# Mutations in a minibinder against ThiS

The target is the thiamine biosynthesis protein ThiS, a small sulfur carrier, here from the TACK group of archaea. Its binding site combines hydrophobic strand residues, a short helical stretch and a loop that ends in acidic side chains.

Target sequence: MHIKFKLYFASFLPMPAKRNVKVKVVFWDGRKEEIIVSARTRIMDILKKYNLNLEAVLCLLNSQLVTEDEEIVENSELKILSVVSGG

Starting minibinder, 90 residues: PPSYEGLSPEERELAETPPGRMAANQLENFIAAIQRRNPNVSPEELARRTDRGAEAIIEHMEFNPQQAEVVRKMARNMRDEAVRRVRAAQ

On the target, the strands supply Leu58, Leu60, Lys79 and Leu81, with Val83 just beyond. The helical stretch carries Leu54 and Glu55, and the loop runs from Ser63 to Glu70. The binder faces this surface with its helices 2 and 3.

All structures here are computed, so every effect on binding is a prediction rather than a measurement. Each design is built on and compared with the working design, the best one so far.

## Gln26Ile/Arg49Gly/Arg52Leu

Q: What does Gln26Ile/Arg49Gly/Arg52Leu, spanning helices 2 and 3, do to the starting binder?

A: Computed binding goes down sharply. Originally, binder Gln26 hydrogen-bonds to the backbone of target Ser63 and Leu65, Arg49 forms a salt bridge with target Glu68, and Arg52 bonds to the backbone of target Glu55. The replacement side chains cannot make such bonds, a plausible cause, but the variant has no reliable pose and no mutation can be blamed individually.

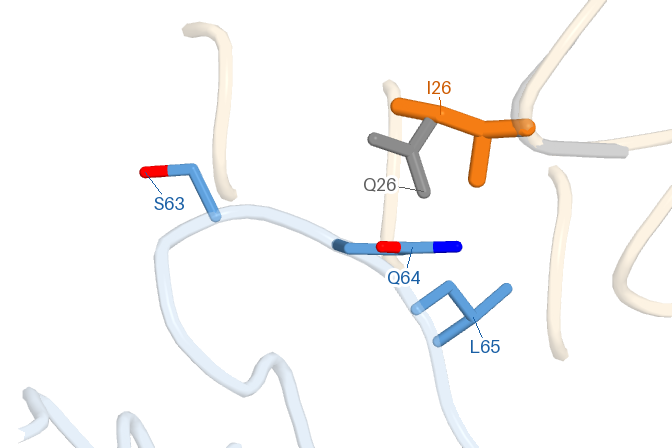
Gln26Ile overlaid on the earlier pose, with the old side chain gray, the new one orange, and target Ser63, Gln64 and Leu65 blue. These views use one predicted model apiece and draw its polar contacts as dashes; a bond that most other predictions lack is treated as absent in the text.

## His60Ile

Q: How does His60Ile, in binder helix 3, fare?

A: It is predicted to diminish binding. The histidine rests against target Leu60 and hydrogen-bonds to target Ser63 and Lys79. Isoleucine has no polar group to offer these partners, which may matter, although its placement is uncertain.

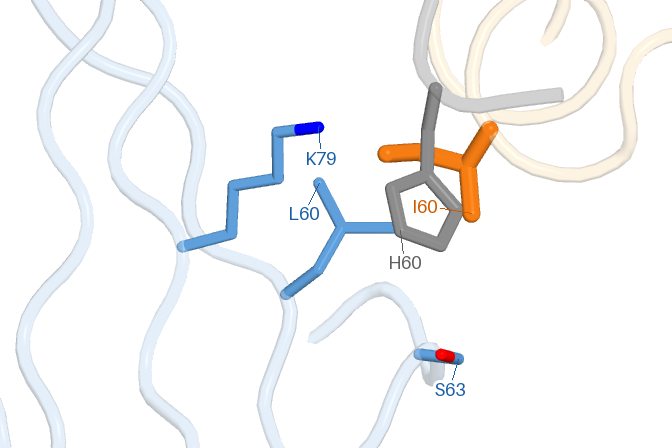
His60Ile beside target Leu60, Ser63 and Lys79.

## Ala56Ile

Q: What follows from Ala56Ile, a turn earlier in helix 3?

A: The mutation is expected to hurt. Alanine sits against target Leu58, and isoleucine would seem a reasonable partner for that leucine too. With no dependable pose for the variant, the contacts leave the loss unexplained.

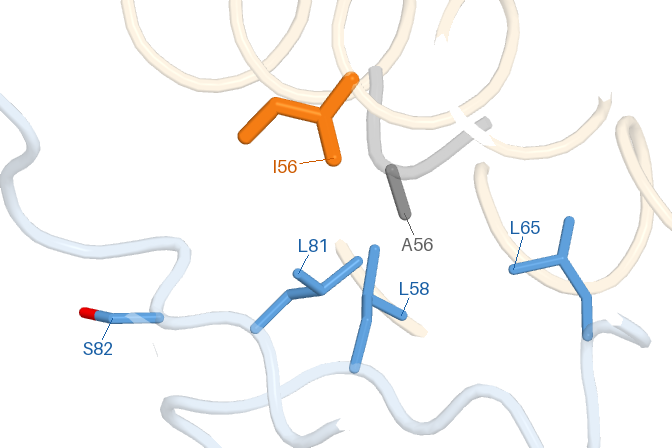
Ala56Ile with target Leu58, Leu65, Leu81 and Ser82.

## Phe30Met

Q: How does the binder respond to Phe30Met in helix 2?

A: Computed binding goes down. The phenylalanine lies across target Leu65, Val66 and Thr67. Flexible methionine may cover this stretch less well than a flat ring, though the new complex cannot be modelled with confidence.

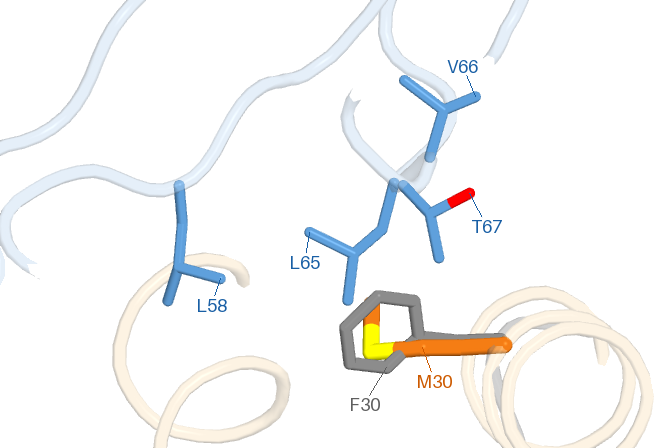
Phe30Met overlaid on the earlier pose, near target Leu58, Leu65, Val66 and Thr67.

## Arg37His

Q: What is the effect of Arg37His, at the end of helix 2?

A: It is predicted to boost binding greatly, and this becomes the working design. Histidine keeps the arginine's contact with target Asp69 but gives up its salt bridge to target Glu68. Binder His60 also loses its hydrogen bond and packing with target Ser63. These changes do not explain the gain; perhaps the long arginine fits awkwardly here.

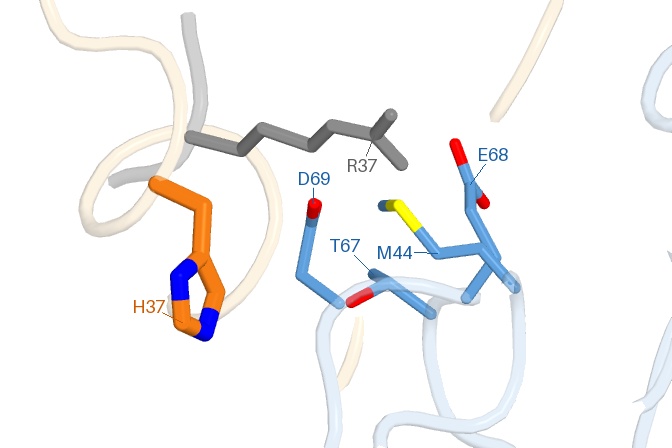
Arg37His with target Met44, Thr67, Glu68 and Asp69.

## Phe30Trp/Ala33Ser/Arg48Gly

Q: With binder His37 in place, what does Phe30Trp/Ala33Ser/Arg48Gly do?

A: This design is expected to hurt binding badly, and its pose is unresolved. Beforehand, binder Phe30 covers target Leu65 through Thr67, while Ala33 in helix 2 only grazes target Thr67 and Arg48 in helix 3 hardly reaches target Glu55. Tryptophan may be too bulky, or glycine may loosen the helix, but the effects cannot be separated.

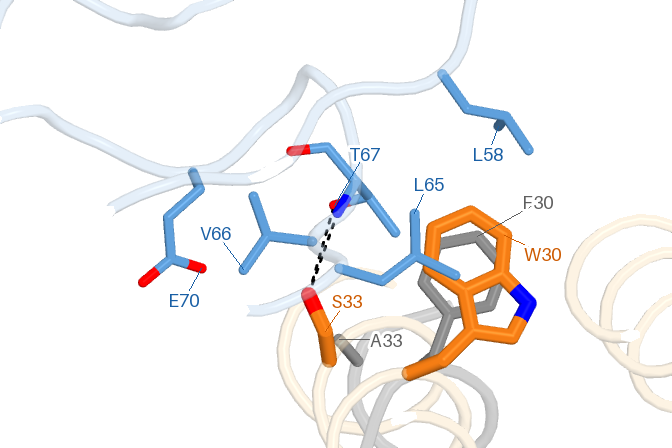
Phe30Trp/Ala33Ser with target Leu58, Leu65, Val66, Thr67 and Glu70.

## His60Ile alongside His37

Q: How does His60Ile fare now that the binder carries His37?

A: Computed binding again goes down. Histidine touches target Leu60 and hydrogen-bonds to target Lys79. Isoleucine packs against both and against target Leu81, but the bond disappears, and binder Ala56 loses contact with target Leu58. The added packing apparently does not make up for these losses.

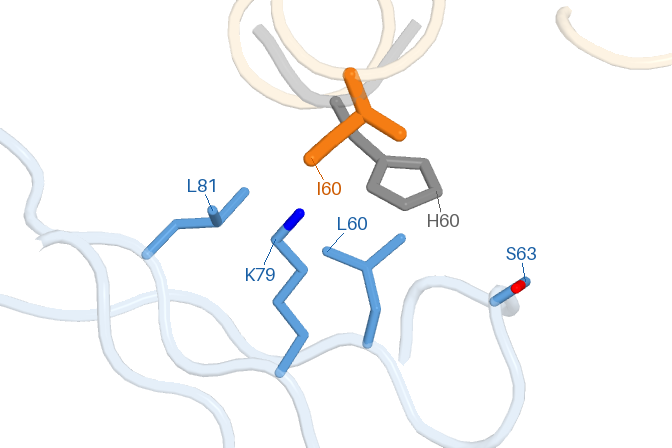
His60Ile among target Leu60, Ser63, Lys79 and Leu81.

## Ala56Trp

Q: What happens with Ala56Trp in helix 3?

A: Binding is predicted to diminish greatly. Alanine meets target Leu58 with just a methyl group. A large indole might hold the helix away from the target's strands, although there is no trustworthy pose to confirm this.

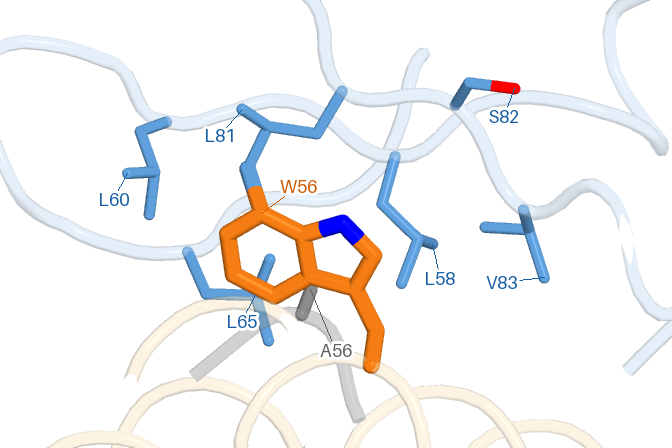
Ala56Trp with target Leu58, Leu60, Leu65, Leu81 and Val83.

## Phe30Val

Q: Does Phe30Val in helix 2 change predicted binding?

A: Yes, computed binding goes down steeply. Valine is hydrophobic but probably too short to span target Leu65, Val66 and Thr67 as the ring does. Where this variant would sit remains uncertain.

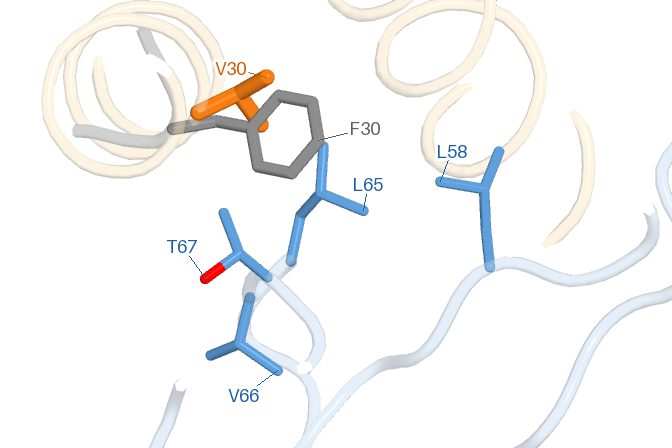
Phe30Val overlaid on the earlier pose, beside target Leu58, Leu65, Val66 and Thr67.

## His37Gly

Q: What comes of His37Gly, which removes a side chain from the end of helix 2?

A: Computed binding is essentially unchanged, and the working design keeps histidine. The histidine leans on target Asp69, which glycine scarcely brushes. That contact therefore seems to be worth little, suggesting that the earlier gain came mostly from removing arginine.

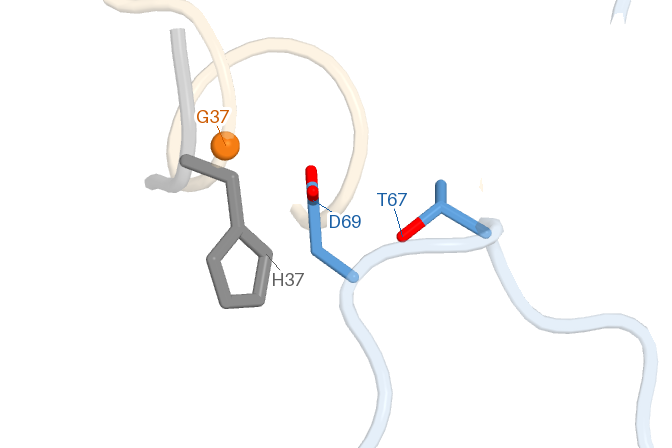
His37Gly near target Thr67 and Asp69.

## His60Tyr

Q: How does His60Tyr in helix 3 compare with the working design?

A: It is expected to hurt. Tyrosine lies against target Leu60, Ser63 and Lys79 and hydrogen-bonds to that serine, whereas histidine bonds to the lysine. Taken with the isoleucine results, this suggests that the compact imidazole or its bond to target Lys79 matters more than extra contact.

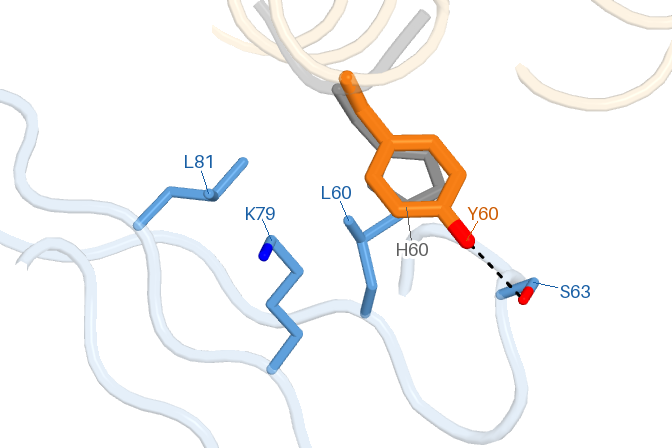
His60Tyr with target Leu60, Ser63, Lys79 and Leu81.

## Phe30Ile

Q: What does Phe30Ile do in helix 2?

A: It is predicted to diminish binding severely, and no convincing pose emerges. Like valine, isoleucine branches close to the backbone and fits a helix less readily. Neither they nor methionine can stand in for phenylalanine, so the target surface from Leu65 to Thr67 appears to prefer its flat ring.

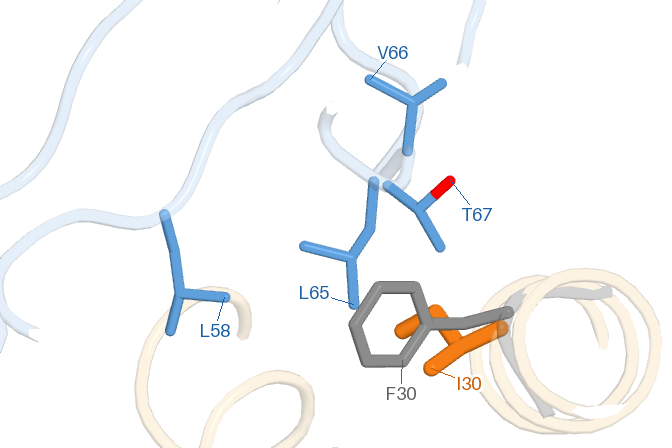
Phe30Ile overlaid on the earlier pose, with target Leu58, Leu65, Val66 and Thr67.

## Asn38His

Q: What is the result of Asn38His, in the binder loop after helix 2?

A: Computed binding goes up, and the mutation joins His37 in the working design. Asparagine only skims target Asp69, while histidine forms a hydrogen bond with it. The imidazole probably brings a donor within better reach of this acidic residue.

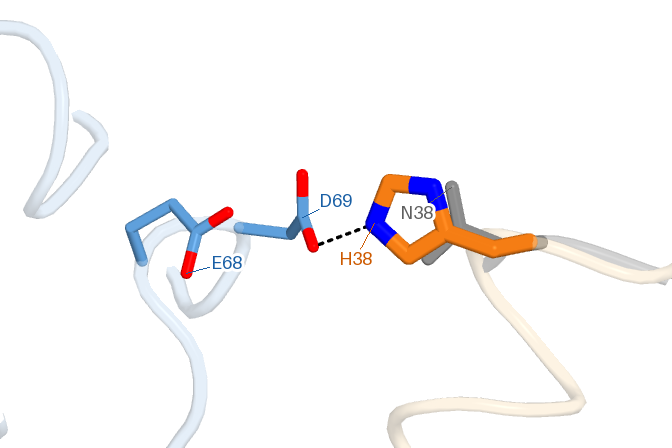
Asn38His beside target Glu68 and Asp69.

## His37Tyr/Glu45Arg/Arg52Lys

Q: How does His37Tyr/Glu45Arg/Arg52Lys, across helices 2 and 3, turn out?

A: The combination is predicted to boost binding, and all three mutations enter the working design. Binder Tyr37 keeps the contact with target Asp69 and adds packing and a hydrogen bond to target Glu70. Binder Glu45 has no lasting target contact, whereas Arg45 forms salt bridges with target Glu55 and Glu68. Binder Lys52 preserves the arginine's bond to the backbone of target Glu55 and its contact with target Val83, and also reaches target Leu58.

Swapping a negative charge for a positive one near acidic residues makes chemical sense, but the credit belongs to the set as a whole.

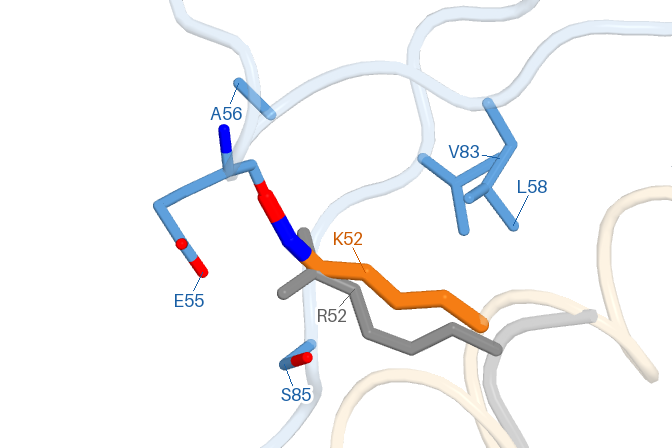
Arg52Lys with target Glu55, Ala56, Leu58, Val83 and Ser85.

## Ala56Ile alongside Lys52

Q: What does Ala56Ile do in this updated binder?

A: Predicted binding holds about level, so alanine stays. Isoleucine extends the contact from target Leu58 to target Leu60, Leu81 and Val83, while binder Lys52 loses its hold on target Leu58. Gain and loss may cancel. The same mutation is expected to hurt the starting design, so its effect seems to depend on the surrounding residues.

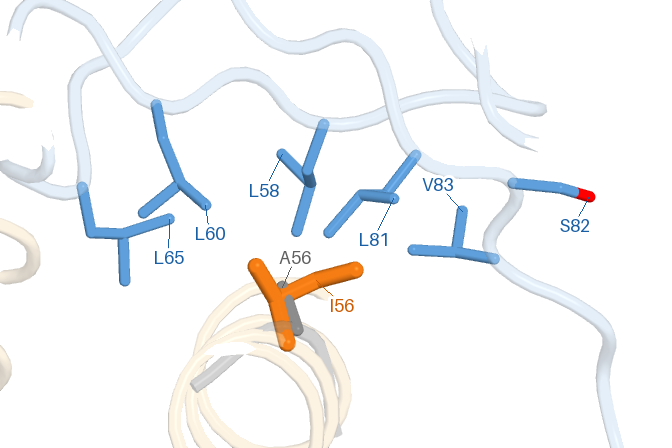
Ala56Ile among target Leu58, Leu60, Leu65, Leu81 and Val83.

## Gln26Met

Q: What is the outcome of Gln26Met in helix 2?

A: Computed binding goes down. Glutamine hydrogen-bonds to the backbone of target Ser63 and Leu65 and rests on target Gln64. Methionine makes only glancing contact with target Leu60, Ser63 and Leu65. Binder His38, Lys52 and His60 also lose the packing they have in the working design against target Asp69, Leu58 and Ser63, respectively. The amide likely anchors helix 2 to the target's backbone in a way a nonpolar chain cannot.

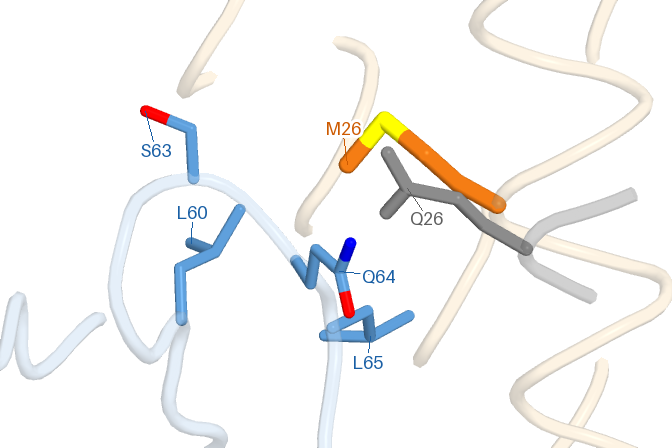
Gln26Met with target Leu60, Ser63, Gln64 and Leu65.

## Arg45Leu/Arg49Lys/Glu55Lys

Q: What happens when binder helix 3 takes Arg45Leu/Arg49Lys/Glu55Lys?

A: The set is expected to hurt greatly, and the variant cannot be placed reliably. In the working design, binder Arg45 pairs with target Glu55 and Glu68, Arg49 also pairs with target Glu68, and the binder's own Glu55 has no consistent target partner. Leucine cannot form salt bridges, and lysine has less reach than arginine. Disrupted charge pairing is plausible, though no single mutation is isolated.

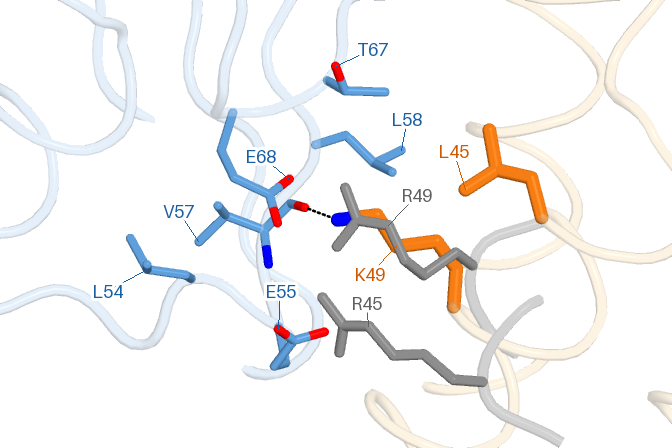
Arg45Leu/Arg49Lys with target Leu54, Glu55, Val57, Leu58, Thr67 and Glu68.

## Ala56Ser

Q: How does Ala56Ser in helix 3 affect the working design?

A: It is predicted to diminish binding. Serine still touches target Leu58, but binder Lys52 loses contact with that leucine and binder Glu59 with target Leu81. A hydroxyl is probably costly to bury against this hydrophobic patch.

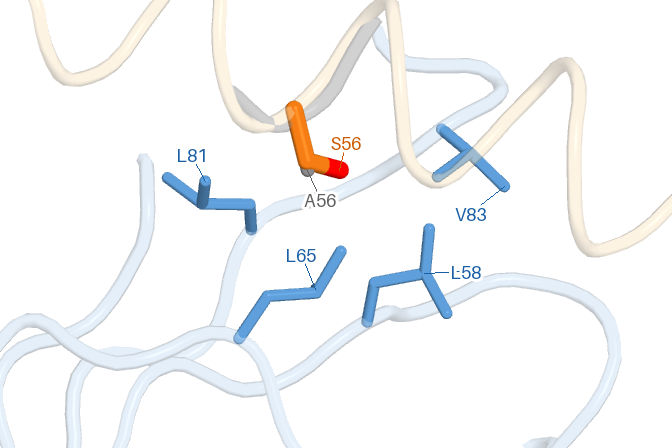
Ala56Ser near target Leu58, Leu65, Leu81 and Val83.

## Arg37Tyr/Asn38His/Glu45Arg/Arg52Lys

The best design overall differs from the start by Arg37Tyr/Asn38His/Glu45Arg/Arg52Lys. Its computed binding is far above that of the starting design, and its interface is modelled with confidence.

Final sequence: PPSYEGLSPEERELAETPPGRMAANQLENFIAAIQRYHPNVSPERLARRTDKGAEAIIEHMEFNPQQAEVVRKMARNMRDEAVRRVRAAQ

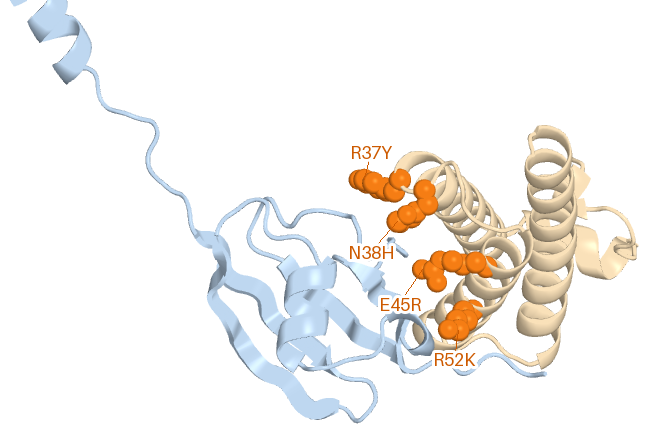
The whole final complex, with the target pale blue, the binder pale orange and the side chains that differ from the start as orange spheres.

## What ThiS wants from a binder

Along binder helix 2, the predictions favor Gln26, whose amide bonds to the target's loop backbone, and Phe30, whose ring covers target Leu58 and Leu65 through Thr67. On helix 3, they favor His60 bonding to target Lys79 and a modest nonpolar side chain at position 56, where alanine suffices. Binder Ile57 and Glu59 add packing against target Leu65 and Leu81, respectively, but neither is varied here.

Around the target's acidic residues, the predictions favor hydrogen-bond donors and well-placed positive charge. Binder His38, bonding to target Asp69, is expected to help as a single mutation, while Tyr37, Arg45 and Lys52 are supported only as a group. In the final model, binder Arg45 and Arg48 pair with target Glu55, and binder Arg45 and Arg49 with target Glu68.

In the binder, the predictions argue against methionine at 26, methionine, valine or isoleucine at 30, tryptophan or serine at 56, and isoleucine or tyrosine at 60. They also disfavor arginine at 37 despite its salt bridge, so positive charge is not expected to help everywhere along this acidic surface.